The target is a DUF1697 domain-containing protein from a Tissierellia bacterium.

Target sequence: MHPYVAFFNEDVPLRQLKDSLENDGFENIDILHFAGGLVFDTENYGDEAATKLEHILEEEFDEDGFVIVRSRVRLSRLLQENPLLDECQEYRTRFLLFERPLIDSRKQAALAWAEPHPSFRLRFGREGGYLCFKGETDRLKRGLSQIEEKLRQPALAVTEDMVERAIEVVGEHEARLEASL

Starting minibinder: MEEGMTEEERRKRERDERMRQIVRAEIERVRELVEKLSEEEKEEFAKLLKKALEYLLKRAKERGEKIDPEAYDPEFILLEAMPNALYSVLSKR

This is the structural model for those sequences.
Amino acid sequence: MHPYVAFFNEDVPLRQLKDSLENDGFENIDILHFAGGLVFDTENYGDEAATKLEHILEEEFDEDGFVIVRSRVRLSRLLQENPLLDECQEYRTRFLLFERPLIDSRKQAALAWAEPHPSFRLRFGREGGYLCFKGETDRLKRGLSQIEEKLRQPALAVTEDMVERAIEVVGEHEARLEASL
Amino acid sequence: MEEGMTEEERRKRERDERMRQIVRAEIERVRELVEKLSEEEKEEFAKLLKKALEYLLKRAKERGEKIDPEAYDPEFILLEAMPNALYSVLSKR
Repeated sequence: MHPYVAFFNEDVPLRQLKDSLENDGFENIDILHFAGGLVFDTENYGDEAATKLEHILEEEFDEDGFVIVRSRVRLSRLLQENPLLDECQEYRTRFLLFERPLIDSRKQAALAWAEPHPSFRLRFGREGGYLCFKGETDRLKRGLSQIEEKLRQPALAVTEDMVERAIEVVGEHEARLEASL
Repeated sequence: MEEGMTEEERRKRERDERMRQIVRAEIERVRELVEKLSEEEKEEFAKLLKKALEYLLKRAKERGEKIDPEAYDPEFILLEAMPNALYSVLSKR
């Protein structure tokens, strides 16, 4: 059993989903309120758990969204690799998670799109993307739409607080498993 | 390490090195927990680790286009495999 967090690109009824998962190889399920995620223990690997969750959402909730599943260490790498830390003091920041690996030529196209726009700063790392923006949520939506178009895959945007909370709760799950030593 | 390295290149190298240290520290932390297992449990851990590595390497090969360097990072593979095997053993206690 390995602890993970799942993030969802749609507004999912998390309490109802939790009830559905208790019979499908997901254990010790915690809802991350205000972060829109689920933390759980599973025997699946992260990508297998994501596929299983997507199937359940489609079959039981009629949702077409995608699911991102991450371990604590992957999220920690995401935070620590942020190359925009010093560049975005007057910006708002989102961490970008992706379901599939990013193709280099597509990353370059997204970077080229962002480069001339002073309202956006975009960089990529090993675990995902980093987007800083100025303005309101509408500006974020437009930026994400363009980035997704260049990457030819959807991006899930999360805040630093969401990532930090997930790291904390997944770490609590790990500590409980390790306590039997 | 050339004196002509830009500040950006220096900061990137520092982030990369810190990340390598974090990854290695986590692998070592998990290895220390494995040392606390019984001999029977260590044997089971070794079997589960081998199974996890075989699966993850096969997955990396299937996904391992030249465009996905994470698919072949051995430390990243260990960071998924070792805890999976450890927690599978501990879940049986």

All structures and all changes in binding described here come from computation, not from measurement.

The first trial makes the mutation Val23→Ile in the binder's first helix, and the variant is predicted to be a stronger binder than the starting design. Neither side chain holds a steady contact with the target, and binder Ala52 loses its contact with target Tyr45, so the contacts do not explain the gain. The extra methylene may improve packing within the binder. The variant becomes the incumbent, the design on which further mutations are made.

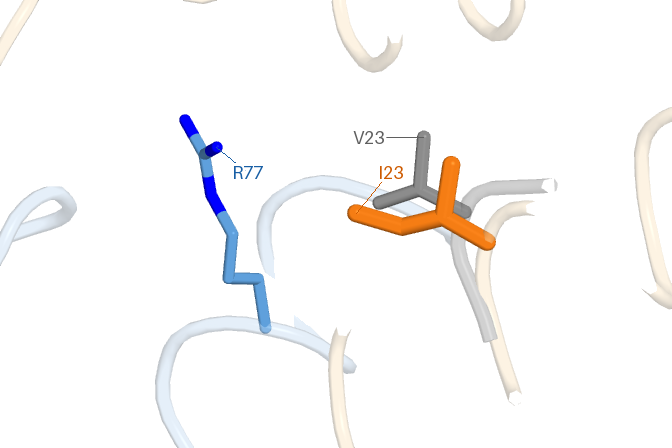
Val23→Ile near target Arg77, with the old side chain in gray, the new one in orange and the target in blue. The close-ups each come from a single predicted structure, whose polar contacts are dashed; the text counts only contacts that most of the models share.

For Pro83→Leu, in the third helix, the binding prediction is a large loss. The proline has no lasting contact with the target, yet the leucine variant cannot be placed on the target with any confidence. Proline restricts the backbone and may give this helix a shape that the interface needs.

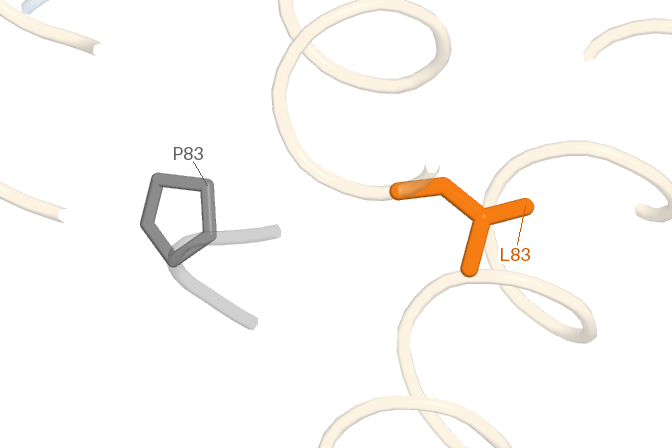
Pro83→Leu, with the variant laid onto the incumbent's pose and no target residue near enough to draw.

The computed affinity of the loop variant Glu70→Ile comes out behind the incumbent's. Glutamate only grazes target Arg126, whereas isoleucine rests against it. Although new contacts appear elsewhere, the binder loses a hydrogen bond from Tyr55 to target Asp47, a salt bridge from Asp73 to target Arg77 and the contact of Arg63 with target Pro101. These losses may outweigh the added packing.

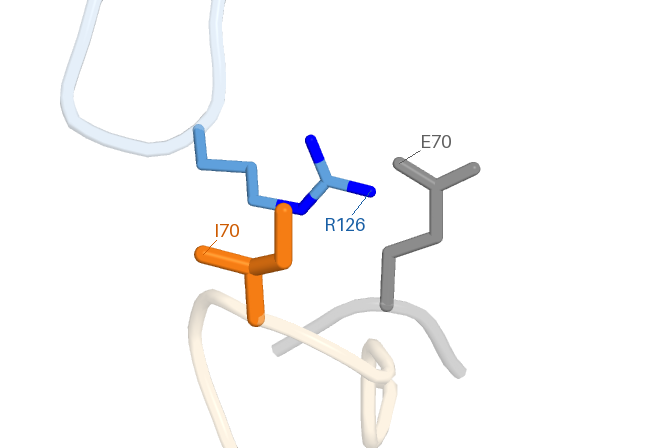
Glu70→Ile beside target Arg126, with the old binder laid onto the new pose.

With Lys51→Glu, in the second helix, the modelled complex seems just as tightly bound. Either residue merely brushes target Tyr45, which suggests a position too peripheral for charge to matter. The incumbent stays, as it does after any tie.

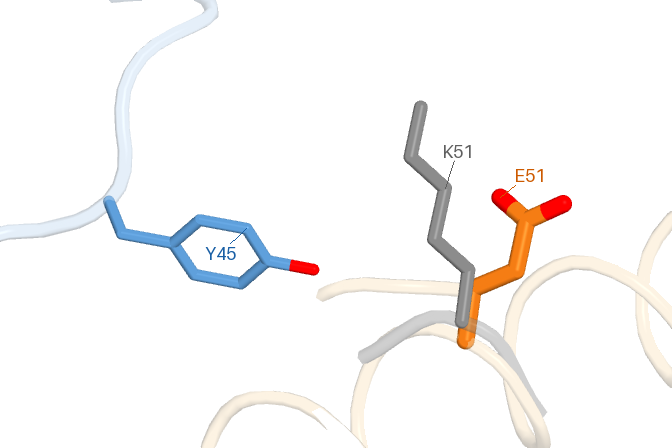
Lys51→Glu beside target Tyr45.

The double mutation Arg63→Gly/Asp73→Leu is predicted to give a weaker binder. In the incumbent, Arg63 of the second helix lies against target Pro101, and Asp73 of the third forms a salt bridge with target Arg77. Neither replacement keeps a steady contact. Glycine may also loosen its helix, but the loss cannot be assigned to either mutation alone.

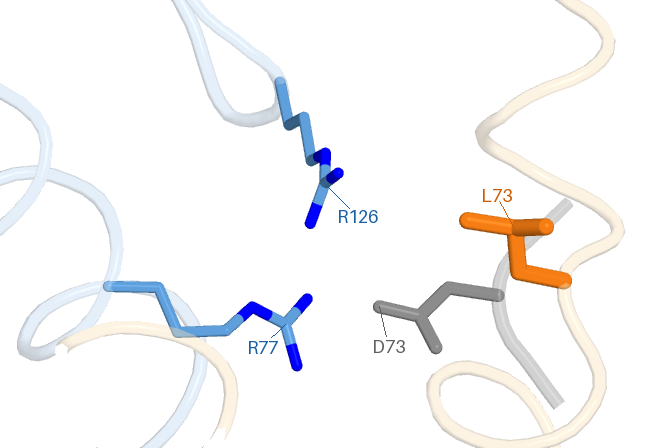
Asp73→Leu with target Arg77 and Arg126.

The prediction for Leu90→Val, late in the third helix, is no change in binding. Leucine meets target Leu181, while valine meets both Leu181 and Leu177. This nonpolar patch appears to accept either aliphatic side chain.

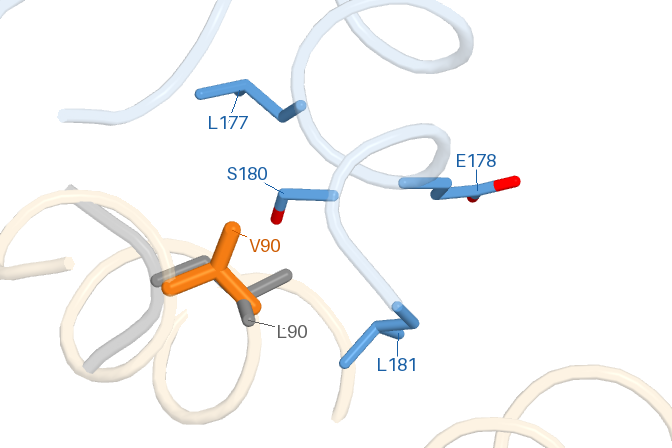
Leu90→Val among target Leu177, Glu178, Ser180 and Leu181.

Set against the incumbent, the Leu79→Ala variant comes out even in expected affinity. Leucine, on the third helix, sits against target Val73, which alanine hardly reaches. Binder Glu26 now contacts that valine, and binder Glu80 gains a hydrogen bond to target Ser71, perhaps making up the difference.

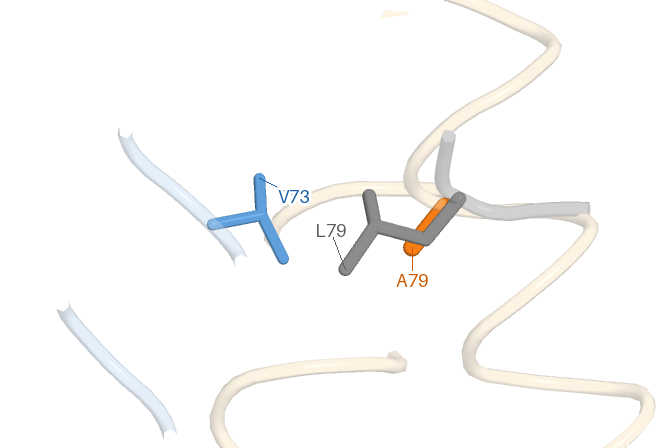
Leu79→Ala opposite target Val73.

With Ile67→Thr, the modelled complex seems more loosely bound. Isoleucine reaches from a binder loop to target Pro101, Leu102 and Ile103, whereas threonine finds no steady partner. A smaller, more polar side chain probably suits this hydrophobic stretch poorly. Other contacts also lapse, including the hydrogen bond from binder Tyr55 to target Asp47.

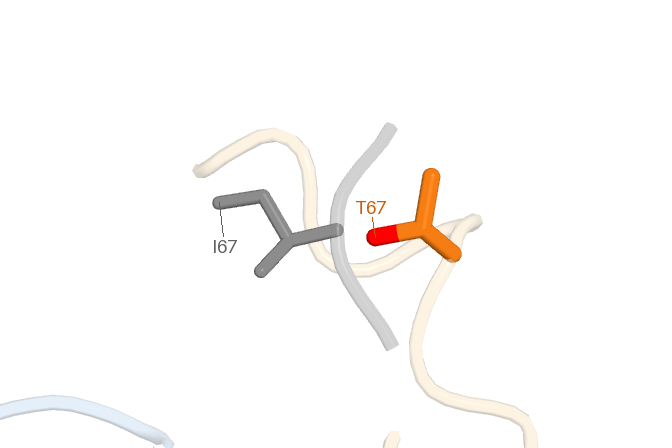
Ile67→Thr, with the old binder laid onto the new pose and no target residue near enough to draw.

The third-helix variant Asn84→Arg is predicted to be as effective a binder as the incumbent. Both residues lie against target His2 and Tyr45. Asparagine hydrogen-bonds to that histidine, while arginine bonds instead to target Tyr4 and the backbone of Glu43 and Asn44. Binder Ser88 and Ser91 meanwhile lose their bonds to target His2 and Met1, so one polar network seems simply to replace another.

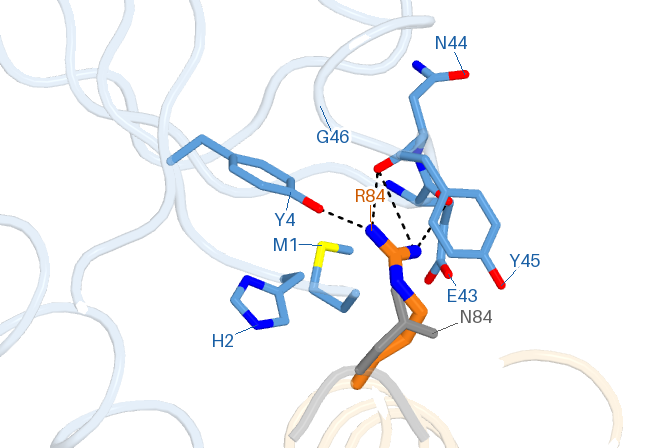
Asn84→Arg amid target residues including His2, Tyr4, Glu43, Asn44 and Tyr45.

For Ile67→Tyr, the computed verdict on binding is no change. The ring keeps contact with target Pro101 and Ile103, though not with Leu102. Taken with the threonine result, this suggests that the loop position needs nonpolar bulk more than a particular shape.

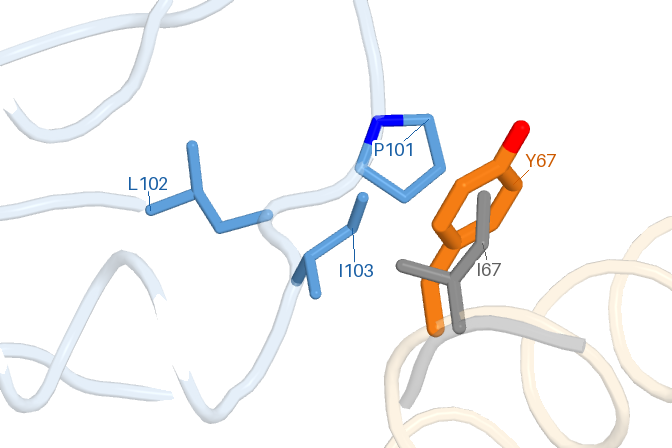
Ile67→Tyr alongside target Pro101, Leu102 and Ile103.

The predicted affinity of the Lys36→Arg/Arg59→Val variant comes out level with the incumbent's. In the first helix, Arg36 retains lysine's contact with target Leu181 and adds a hydrogen bond to its backbone. In the second, Val59 gives up a salt bridge with target Asp47 but also removes a positive charge close to target Arg74. Binder Arg63 takes over the bridge, so gains and losses plausibly cancel.

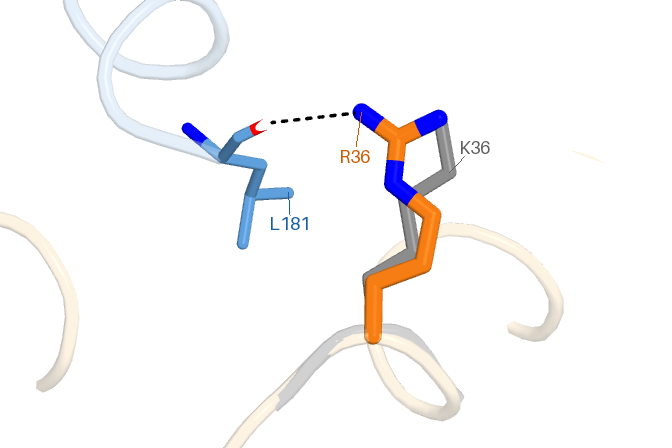
Lys36→Arg beside target Leu181.

With Met19→Phe/Tyr87→Phe, the modelled complex seems far more loosely bound. On the first helix, flexible Met19 spans target Arg77, Gln80 and Glu81, of which phenylalanine keeps only Arg77. On the third, Phe87 still nestles among target Pro3, Glu174, Leu177 and Glu178, but lacks the hydroxyl that bonds to Glu178. Either loss could be costly, and the trial does not separate them.

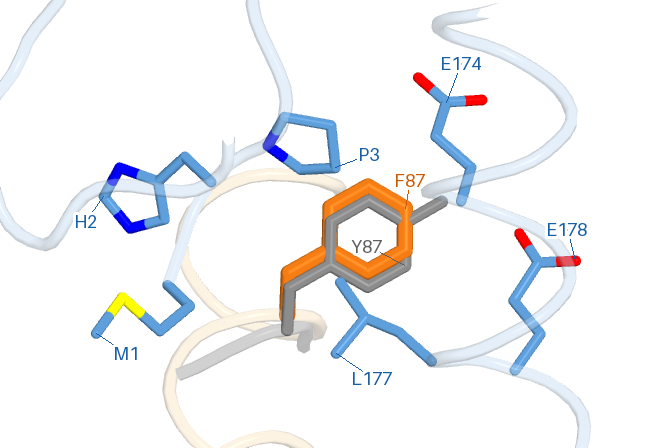
Tyr87→Phe among target residues including His2, Pro3, Glu174, Leu177 and Glu178.

As a variant of the incumbent, Arg29→Tyr/Arg93→Ala is predicted to be a much weaker binder. Arg29, in the first helix, forms a salt bridge with target Glu178 despite the nearby positive charge of target Arg72. Tyrosine touches and hydrogen-bonds to the glutamate but cannot pair charges with it. At the binder's C-terminus, alanine drops the hydrogen bond from Arg93 to the backbone of target Ser180. One or both arginines probably help to secure this end of the target.

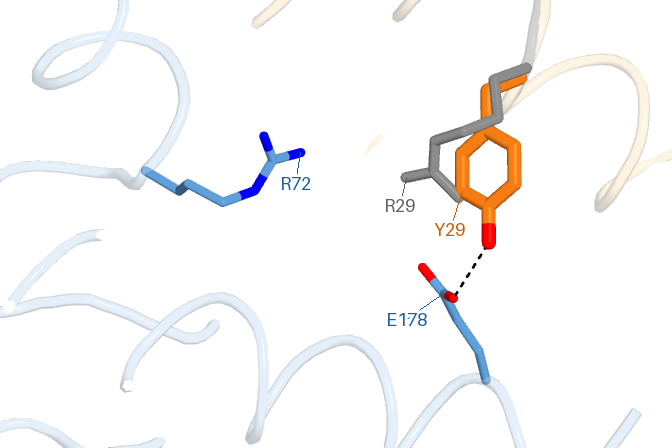
Arg29→Tyr with target Arg72 and Glu178.

The binding prediction for Arg18→Ile, in the first helix, is no change. Arginine hydrogen-bonds to target Gln80, which isoleucine only skims. That bond seems to be worth little, as is common where water can take a partner's place.

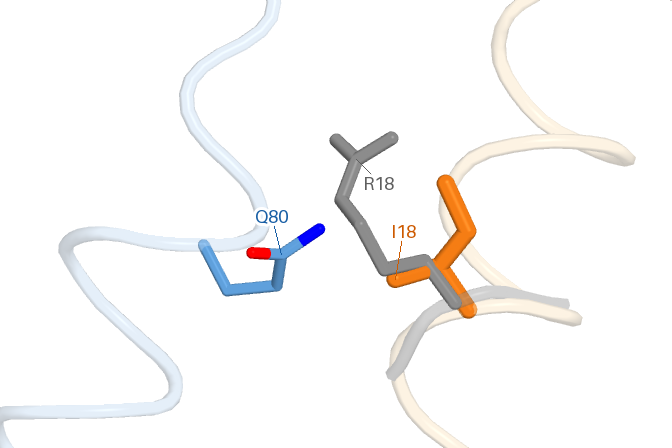
Arg18→Ile beside target Gln80.

The computed affinity of the Pro74→Val/Asn84→Leu variant comes out ahead of the incumbent's. Both positions lie in the third helix, and neither proline nor valine at 74 steadily touches the target. Leu84 gives up asparagine's hydrogen bonds to target His2 but stays against the rings of His2 and Tyr45, a reasonable setting for a nonpolar side chain. Elsewhere, binder Tyr72 meets target Arg77 and hydrogen-bonds to target Glu81, and binder Arg63 bonds to the backbone of target Glu99. In exchange, binder Ile67 leaves target Pro101 and Ile103, and binder Asp73 loses its bridge to target Arg77. Removing the proline may let the start of the helix settle differently, although neither mutation is tested alone. Both are carried forward in the new incumbent.

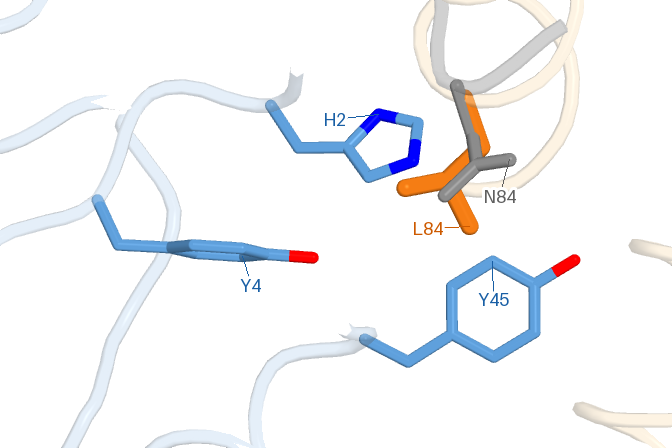
Asn84→Leu with target His2, Tyr4 and Tyr45.

With Leu84→Met, the modelled complex seems as tightly bound as that of the new incumbent. Methionine keeps the contact with target Tyr45 but not with His2, and binder Ser91 no longer rests against target Met1. The position appears tolerant, with every residue tried there reaching the target tyrosine. Leucine is retained.

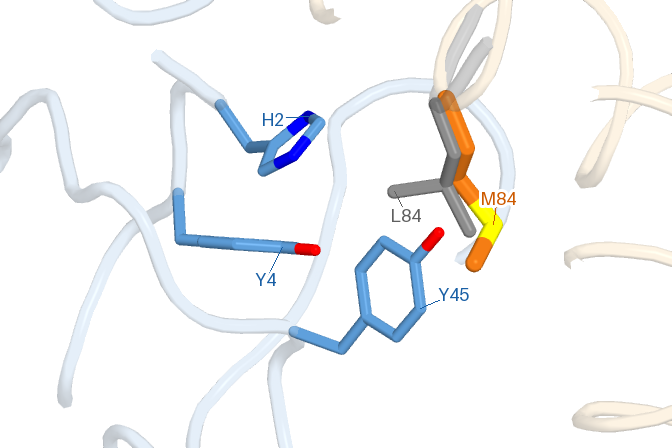
Leu84→Met with target His2, Tyr4 and Tyr45.

The Ile22→Lys/Tyr87→Trp variant is expected to be an equally effective binder. Lysine, in the first helix, lies against target Gln80 as isoleucine does. Tryptophan contacts target Pro3, Glu174 and Leu177 and preserves the hydrogen bond to Glu178. This fits, without proving, a preference for an aromatic hydrogen-bond donor at binder position 87.

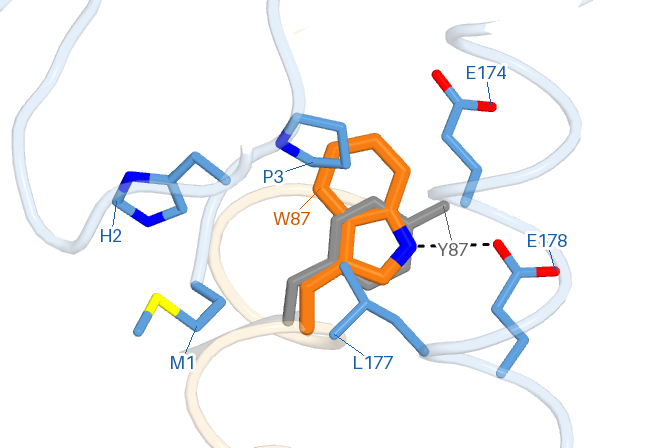
Tyr87→Trp among target residues including Pro3, Glu174, Leu177 and Glu178.

The best design overall carries Val23→Ile/Pro74→Val/Asn84→Leu and is predicted to bind far better than the starting design, through a confidently modelled interface.

Its sequence is: MEEGMTEEERRKRERDERMRQIIRAEIERVRELVEKLSEEEKEEFAKLLKKALEYLLKRAKERGEKIDPEAYDVEFILLEAMPLALYSVLSKR

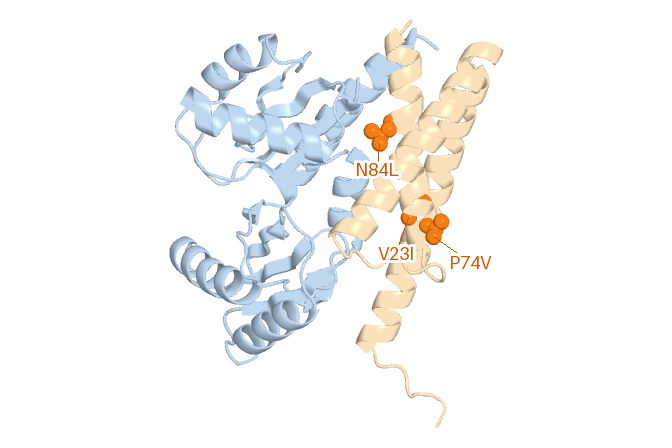
The whole final complex, with the target in pale blue, the binder in pale orange and the side chains that differ from the start as orange spheres.

The predictions favor a binder that meets the target's C-terminal region with both polar and nonpolar groups. Target Glu178 takes a salt bridge from binder Arg29 and a hydrogen bond from tyrosine or tryptophan at 87, binder Arg93 bonds to the target backbone, and an aliphatic residue at 90 covers target Leu181. Further along the interface, binder Met19 spans target Arg77, Gln80 and Glu81. The evidence for positions 19, 29, 87 and 93 comes only from paired mutations.

The predictions also favor leucine or methionine at binder position 84, against target Tyr45, in combination with valine at 74. Binder Ile23 and Pro83 are preferred even though neither makes a steady contact, while positions 18, 51 and 79 tolerate the replacements tried. Where binder position 67 faces target Pro101 and Ile103, a bulky, largely nonpolar side chain does better than a small polar one. The other changes to avoid, by these predictions, are leucine at 83, isoleucine at 70, phenylalanine at both 19 and 87, and the joint removal of Arg29 and Arg93 or of Arg63 and Asp73.